# Reshaping an antibody against an ArsR family regulator

The surface this antibody covers is mostly helical, a patch of leucines, isoleucines and a tyrosine bordered by charged side chains. It belongs to an ArsR family transcriptional regulator from Thermoprotei. All structures and binding changes here are computed, and none is confirmed by measurement.

Target: MDLKEVIIWLSKHDAKFINARRLAQQFNITTHLAGKILRELRKLGYVSVYRKRRGRFTIYKVERFKTD

Starting antibody Fv: VH: EVHLVESGGALVKPGGSLKLSCAASGFSLSEYVMSWVRQTPDKRLEWVATILTFEDLTYYPDSVKGQFTISRDNAKNTLYLQMSSLKSEDTAMYYCSIMDDRKLDYWGQGTSVTVSS VL: DVLMTQTPLSLPVSLGDQASISCKSSQSLLSSIIKNFTEWYLQKPGQSPKLLVYKNSNLASGVPDRFSGSGSGTDFTLKISRVEAEDLGTYYCFQGLLPDSAFGGGTKLEIK

Modelled complex:
């Protein structure tokens, strides 16, 4: 899995928010792997934690230019 | 308590090789994005390498790509910078640091590398 | 690679003066499509750099409120409202946007 590919897709995708389920569906990967990718992207500052709830996927906010 | 100690700096002739170490304590290296930064004698700072926790992916600026290799040994909790084909412009104080959310939070004291004929 | 151009190189001030340091970033592929942030560091003689400001305008823990950061597009500014002796040293801007991480060239803040 290429993190650049995920970063580019997130930046061009119109949604402000993402979780592991939606990333997993987009890239045809497990939610476990998608979760690992999102945690790494948070460490790198491409996403930030928006909401955590017990028993639910963490909701991340995508950090991008607002040019649209 | 987070602590980083760099070592392995030396005087080296041009064309030589050197491997720097960064011993980490107070945290597990395997859980953090780690970087090397150097400070040249004119006091300029230059980022030179980063290693991710995800699949140990590595990143370098063009100035050192193919010349430097960042790696780590999680069992020893130690980060490395392998340097080859050293040139006078590689003379610097080398720091390791934790990168979190685009910022360099913790820095070691540095280890000095001098490349001179 | 991204280039951070920092001005001025040397900034002599009297104590109590306002100081202003500018940093401009070049664009890269990723910096043109994701939100662009700058961090600011202060390095005092014999010490490692210390974080002052992150994400353009947030003060790091223990940093006095006479420091302020701002930024828009590719232009970023650090201001000190009233310079004190403890503020002397070299200031650096930084962007940690992999693979395009870069420091500015530094600004030496000195009394005179």
């Amino acid at each position: 899995m290429d993190l650049k590919e995920v970063i580019i897709w997130l930046s061009k995708h119109d949604a402000k928010f993402i979780n592991a389920r939606r990333l997993a569906q987009q890239f045809n990967i497990t939610t476990h792997l998608a979760g690992k990718i999102l945690r790494e992207l948070r460490k790198l500052g491409y996403v930030s934690v928006y909401r955590k709830r017990r028993g639910r996927f963490t909701i991340y906010k995508v950090e991008r230019f607002k040019t649209d | 308590e987070v602590h980083l100690v760099e070592s392995g700096g030396a005087l080296v002739k041009p064309g030589g090789s050197l491997k720097l170490s960064c011993a980490a304590s107070g945290f597990s290296l395997s859980e953090y994005v780690m970087s090397w930064v150097r400070q040249t004698p004119d006091k300029r700072l230059e980022w030179v390498a980063t290693i991710l926790t995800f699949e140990d992916l590595t990143y370098y600026p063009d100035s050192v790509k193919g010349q430097f290799t960042i790696s780590r040994d999680n069992a020893k909790n130690t980060l490395y910078l392998q340097m080859s084909s050293l040139k006078s412009e590689d003379t610097a104080m080398y720091y390791c640091s934790i990168m979190d959310d685009r910022k360099l939070d913790y820095w070691g004291q540095g280890t000095s590398v001098t490349v001179s004929s | 690679d991204v280039l951070m151009t920092q001005t001025p190189l040397s900034l002599p001030v009297s104590l109590g003066d306002q100081a202003s340091i500018s940093c401009k970033s070049s664009q890269s592929l990723l910096s043109s499509i994701i939100k662009n942030f700058t961090e600011w560091y202060l390095q005092k003689p014999g010490q490692s750099p210390k974080l002052l400001v992150y994400k353009n305008s947030n003060l790091a823990s223990g940093v006095p409120d006479r420091f302020s950061g701002s930024g828009s597009g590719t232009d970023f500014t650090l201001k000190i409202s009233r310079v004190e002796a403890e503020d002397l040293g070299t200031y650096y801007c930084f962007q940690g946007l992999l693979p395009d991480s870069a420091f500015g060239g530094g600004t030496k803040l000195e009394i005179k």

Numbering is sequential along each chain. Antibody residues are marked heavy or light, and each variant is built on and compared with the best design so far.

## Light L97S

Light L97, in CDR-L3, packs against target Y46. With serine, predicted binding is improved, and the substitution is kept. Serine only grazes Y46, so the leucine's contact appears dispensable, although the contacts do not explain the gain.

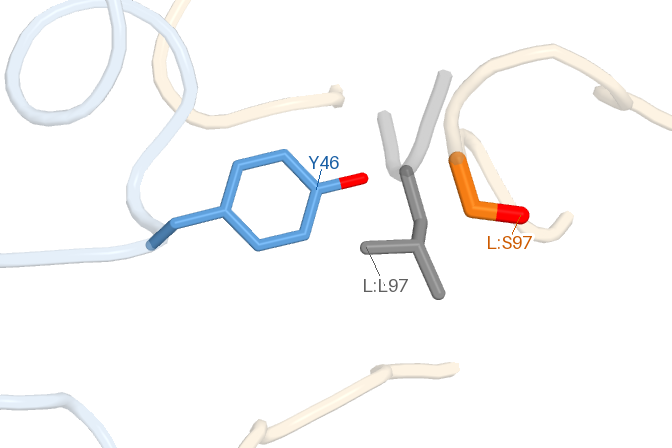
Light L97S beside target Y46, with the old side chain gray, the new one orange and the target blue. Throughout, dashed lines are the polar contacts of just the one model drawn; the description keeps to bonds found in a majority of the models.

## Light I33Q

Light I33, in CDR-L1, rests on target S11 and K12. Glutamine leaves predicted binding unchanged and is not adopted. It brushes target D14, E63 and R64 instead, suggesting that the isoleucine's packing matters little.

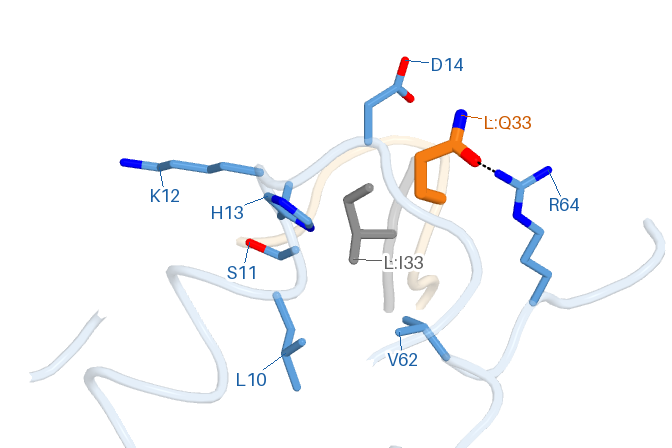
Light I33Q near target S11, K12, D14 and R64.

## Heavy T58K and D100R

Heavy T58, in CDR-H2, has no stable target contact, and heavy D100, in CDR-H3, grazes target K43. The variant scores about the same and is set aside. Both contact patterns persist, probably leaving the added positive charges too peripheral to matter.

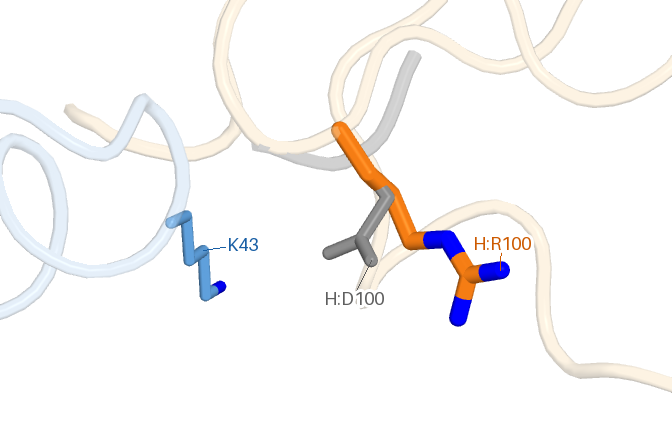
Heavy D100R beside target K43.

## Light L30I, K35R and L98E

In CDR-L1, light L30 has no lasting contact, while light K35 lies along target E63, R64 and F65, forming a salt bridge and backbone hydrogen bond with E63. Light L98, in CDR-L3, packs against target I7 and L44, with a backbone hydrogen bond to Y46.

The combination is a poorer predicted binder and yields no reliable model of the complex. Putting glutamate against hydrophobic residues is a plausible cause, but it is not tested alone.

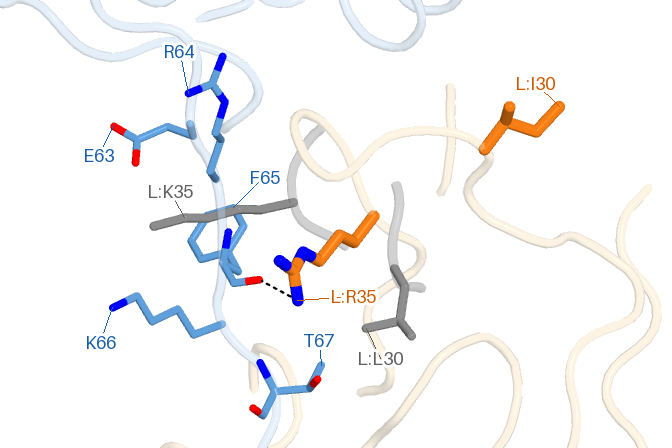
Light K35R and L30I near target E63 through T67.

## Light I33T

Light I33, against target S11 and K12, now becomes threonine. The score is essentially level, so isoleucine stays. Threonine packs against and hydrogen-bonds to target R64 and pairs backbones with F65, apparently an even trade.

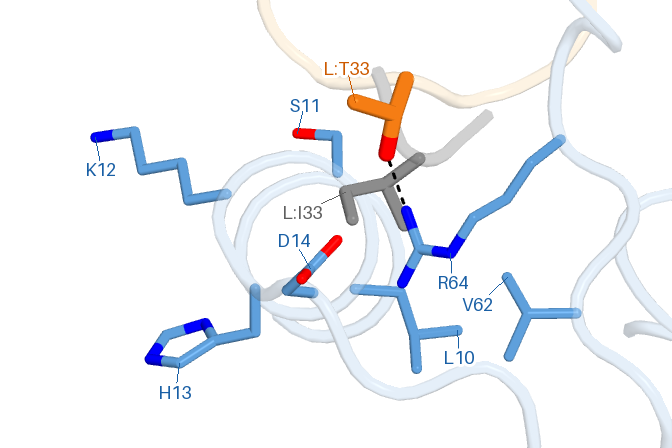
Light I33T near target S11, K12 and R64.

## Heavy Y59K and light S97R

Heavy Y59, in CDR-H2, hydrogen-bonds to target D2, and light S97 skims target Y46. These substitutions are predicted to destabilize the complex severely, and no dependable pose emerges. Losing the tyrosine's bond or crowding Y46 with arginine could each be responsible.

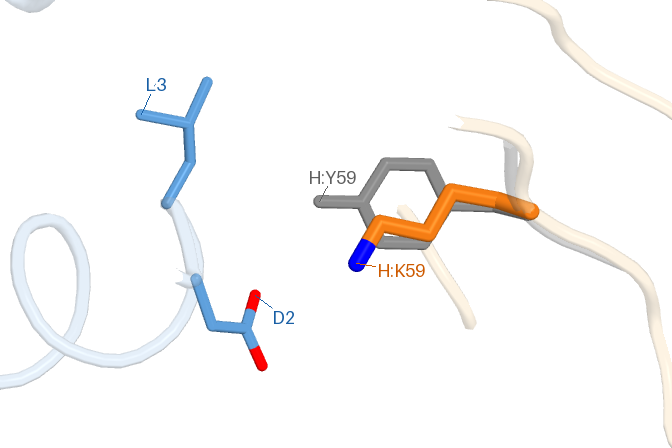
Heavy Y59K near target D2 and L3, with the variant overlaid on the earlier pose.

## Heavy D100E with light K35D and F37I

Heavy D100 grazes target K43, light K35 holds target E63 through F65, and light F37, in CDR-L1, has no persistent contact. The variant is far superior by the score and becomes the best design so far.

Heavy E100 still only grazes K43. Light D35 gives up the lysine's contacts, light I37 packs against target F65, and light I33 leaves target K12. CDR-L1 may be settling into a better fit, but no single substitution can be credited.

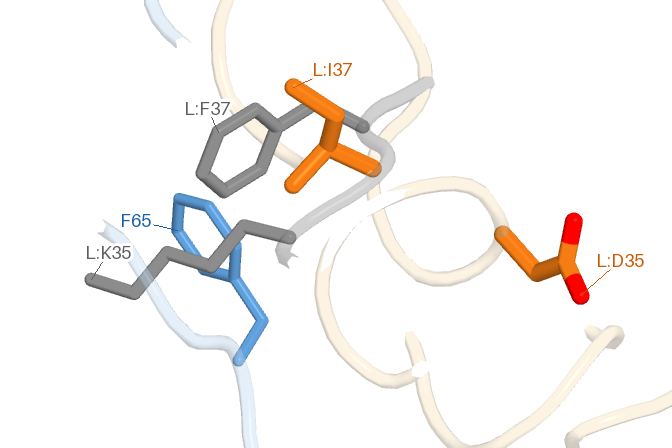
Light K35D and F37I near target F65, with the old binder overlaid on the new pose.

## Heavy V33L and R102F

Heavy V33, in CDR-H1, touches target L44. Heavy R102, in CDR-H3, packs against target L44 and Y46 and hydrogen-bonds to the L44 backbone. Predicted binding is sharply reduced, with no trustworthy pose. Leucine adds bulk and phenylalanine lacks arginine's flexibility and polar tip, so either might disturb the fit around L44.

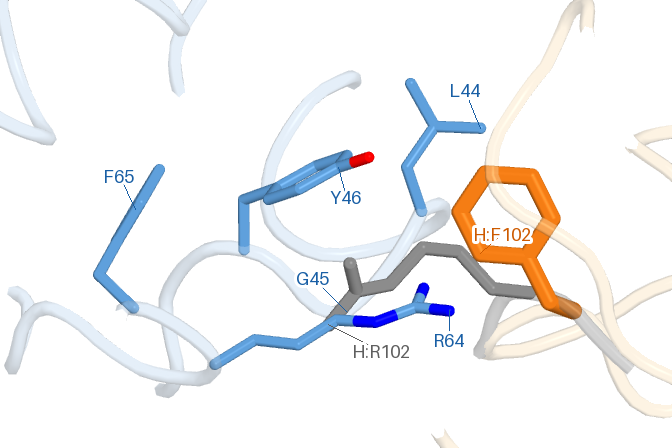
Heavy R102F near target L44, G45 and Y46.

## Heavy F54V, D101Q and R102M

Heavy F54, in CDR-H2, nestles among target L3, L33, K36, I37 and E40. In CDR-H3, heavy D101 pairs backbones with target K43, and heavy R102 holds L44 and Y46. This trio is expected to hurt greatly.

Valine retains only K36 and E40, and methionine keeps just the L44 backbone pairing and Y46 packing. Glutamine adds bonds to the target R42 and K43 backbones, and heavy E55 and Y59 gain contacts, but the lost packing probably outweighs these.

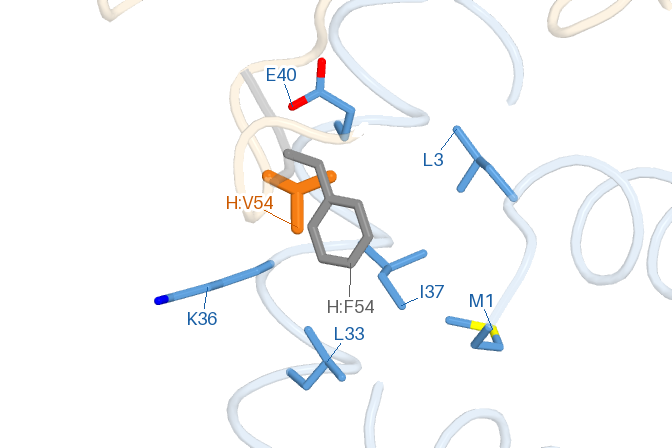
Heavy F54V among target L3, L33, K36, I37 and E40.

## Light S31Q

Light S31, in CDR-L1, makes glancing contact with target S11. Predicted binding is unchanged, and serine stays. Glutamine finds no stable partner, so its extra length seems to go unused.

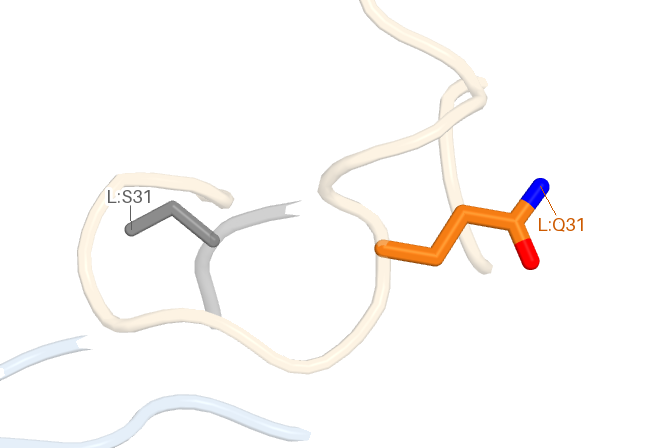
Light S31Q, with the old binder overlaid on the new pose and no target residue close enough to draw.

## Light P99A

Light P99, in CDR-L3, lies against target K4. Alanine is neither superior nor inferior by the score and is not kept. It still touches K4 while neighboring contacts shift, suggesting that proline's rigid ring is not required.

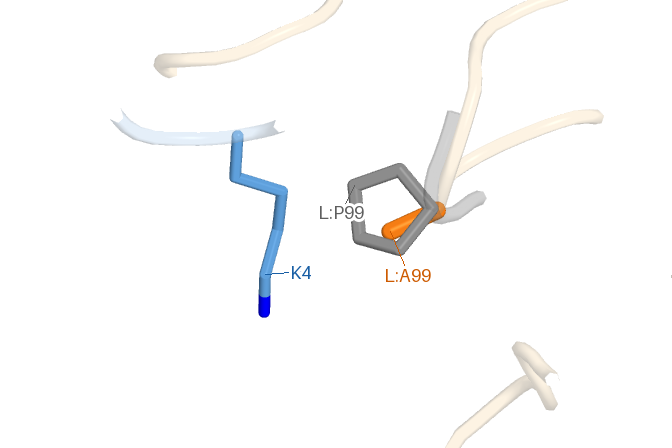
Light P99A beside target K4.

## Heavy E31D and light L29Y

Heavy E31, in CDR-H1, hydrogen-bonds through its backbone to target K43, and light L29, in CDR-L1, has no steady partner. The pair has no clear predicted effect and is dropped. Aspartate keeps the bond, which needs no particular side chain, and tyrosine finds nothing to hold.

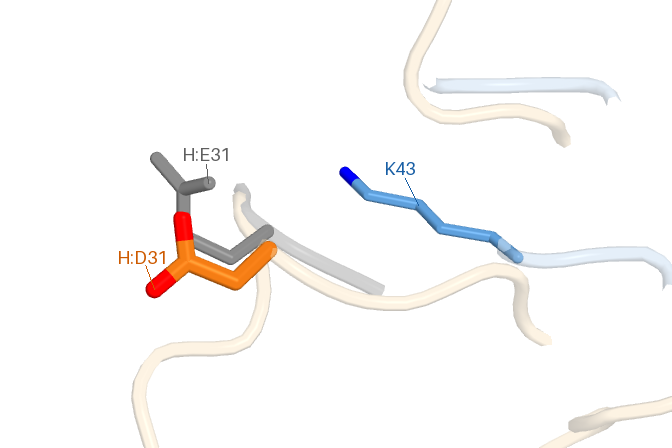
Heavy E31D beside target K43.

## Light I33Q and P99W

Light I33 now touches target S11 and R64, and light P99 touches target K4. Together the substitutions are predicted to stabilize the complex, and both are carried forward.

Glutamine packs against target F65 and pairs backbones with it. Tryptophan spans target K4, I7 and I8, and light L98 gains I7, though heavy R102 loosens its hold on L44. A broad ring suits this hydrophobic helix face, but glutamine's earlier neutral result came in a different background, so either could contribute.

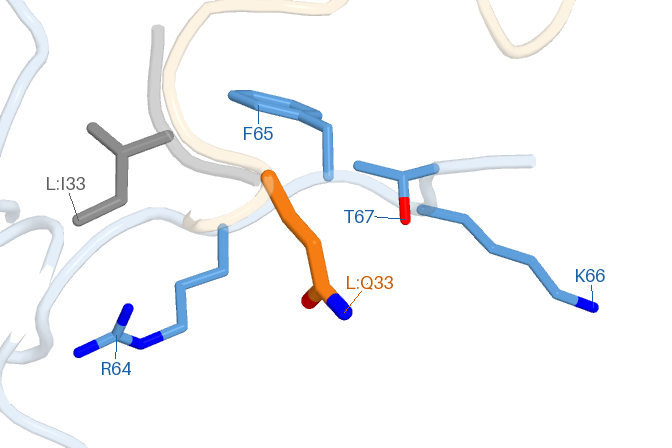
Light I33Q near target R64 through T67, with the old binder overlaid on the new pose.

## Light L30D and I37R

Light L30 now packs against target I8 and S11, and light I37 against target F65. This variant is a better predicted binder and becomes the best design so far.

Aspartate keeps I8 and arginine keeps F65. Hydrogen bonds appear from the light S31 and Q33 backbones to target S11, and from heavy E55 to the target M1 backbone, while light L98 loses its bond to Y46. The benefit may therefore come indirectly, through loop positioning.

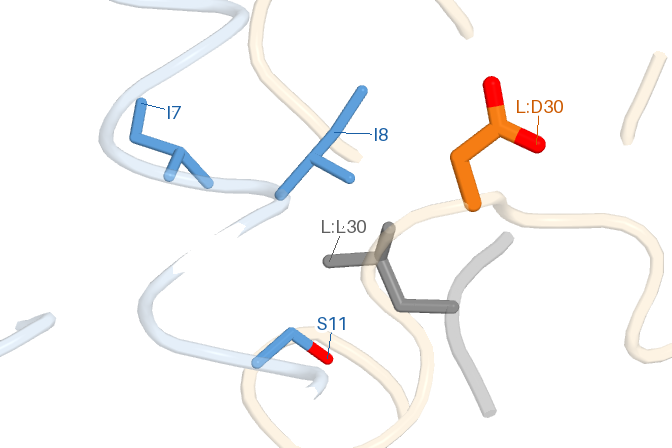
Light L30D near target I7, I8 and S11.

## Heavy V33I and F54Q

Heavy V33 contacts target L44, and heavy F54 fills the patch around target L3, L33 and I37. Predicted binding is reduced. Isoleucine adds target K43, but glutamine keeps only the backbone bond to E40, and nearby heavy L52, T53 and E55 lose contacts. As with valine, removing the aromatic ring is the likely cost.

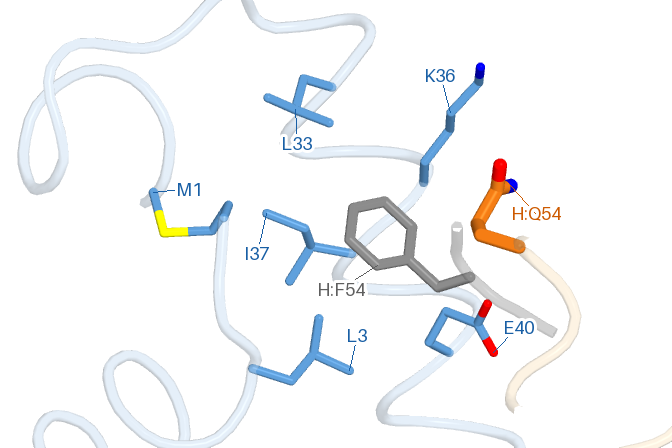
Heavy F54Q among target L3, L33, K36, I37 and E40.

## Heavy T53I and light L98N

Heavy T53, in CDR-H2, hydrogen-bonds to target E40 and K43, while light L98 bridges target I7 and L44. The variant is far inferior by the score. Isoleucine touches K43 and keeps the backbone bond to E40 but cannot replace the hydroxyl's bonds, and asparagine loses I7. Each may be a chemical mismatch: nonpolar beside charges, and polar on a hydrophobic patch.

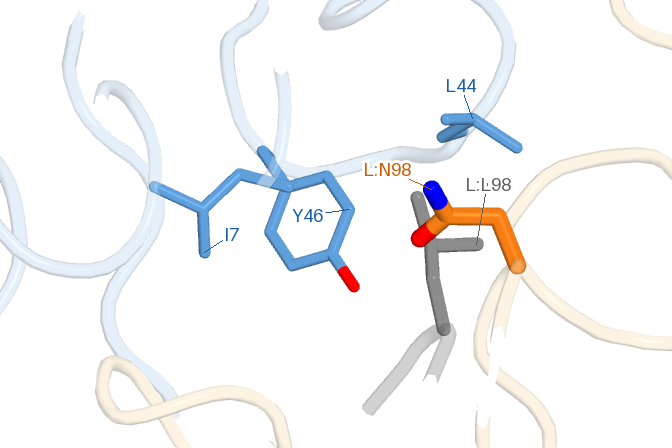
Light L98N near target I7, L44 and Y46.

## Heavy Y59S

Heavy Y59 hydrogen-bonds to target D2 and the L3 backbone. Serine is expected to hurt. It makes no lasting contact, and heavy L52 and E55 also lose their hold on the target's N-terminus. Serine's hydroxyl presumably cannot reach as far as tyrosine's.

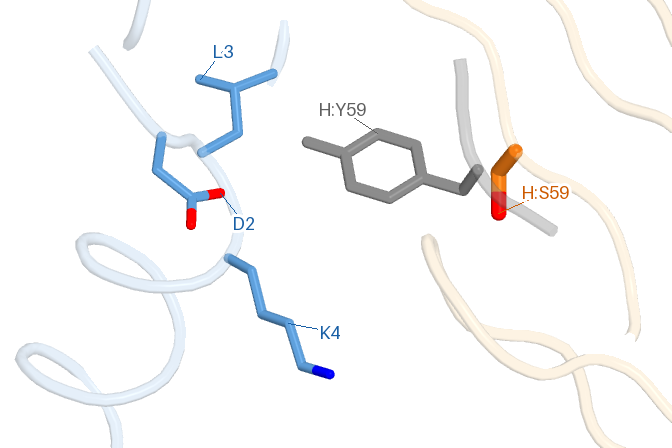
Heavy Y59S near target D2, L3 and K4.

## Heavy E31R and R102Y

Heavy E31 bonds through its backbone to target K43, and heavy R102 packs against target L44 and Y46. The result is a poorer predicted binder. Both positions keep their backbone bonds, but tyrosine loses the packing, and CDR-L1 loses contacts with target I8 and S11. That lost packing, or repulsion between heavy R31 and target K43, could explain the decline.

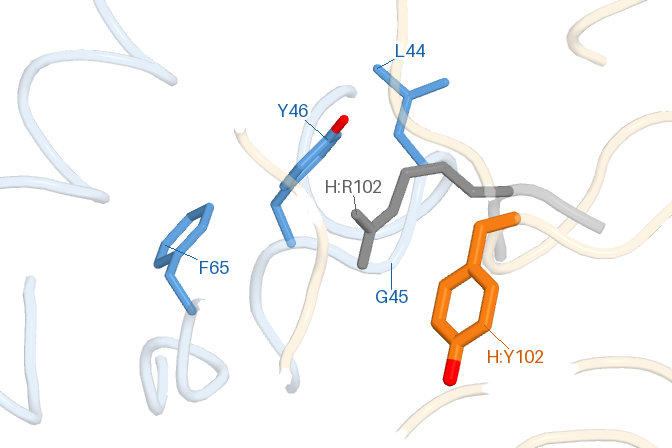
Heavy R102Y near target L44, G45, Y46 and F65.

## What this target wants

The best design overall carries heavy D100E and light L30D, I33Q, K35D, F37R, L97S and P99W. It is a far better predicted binder than the starting antibody, with a confidently modelled interface.

Final antibody Fv: VH: EVHLVESGGALVKPGGSLKLSCAASGFSLSEYVMSWVRQTPDKRLEWVATILTFEDLTYYPDSVKGQFTISRDNAKNTLYLQMSSLKSEDTAMYYCSIMEDRKLDYWGQGTSVTVSS VL: DVLMTQTPLSLPVSLGDQASISCKSSQSLDSSQIDNRTEWYLQKPGQSPKLLVYKNSNLASGVPDRFSGSGSGTDFTLKISRVEAEDLGTYYCFQGSLWDSAFGGGTKLEIK

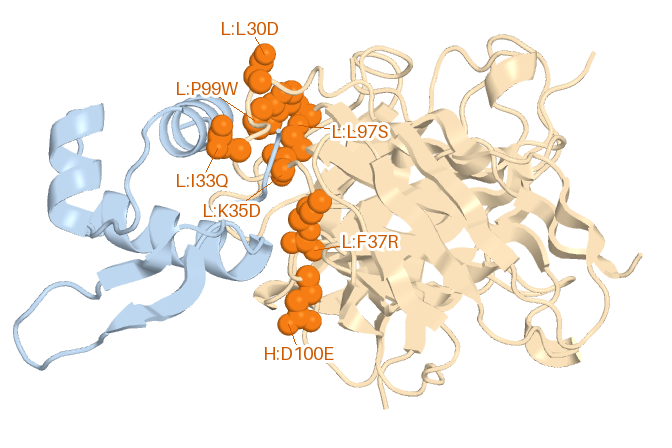
The final complex, with the target pale blue, the antibody pale orange and substituted side chains as orange spheres.

The predictions favor keeping the heavy chain's anchors: aromatic F54 against target L3, L33 and I37, the T53 hydroxyl beside target E40 and K43, the long reach of Y59 toward target D2, and R102 across target L44 and Y46.

In the light chain, they favor a small residue at 97, hydrophobic L98 between target I7 and L44, and broad W99 over target K4, I7 and I8. They also favor a more polar CDR-L1, with Q33 bonding to target S11 and F65, D35 bonding to Y46, and R37 lying against F65.

The changes to avoid are shrinking heavy F54 or Y59, replacing heavy T53 or R102, enlarging heavy V33, and making light L98 polar. Of these, only heavy Y59S is tested alone, so the rest are inferences from combined substitutions.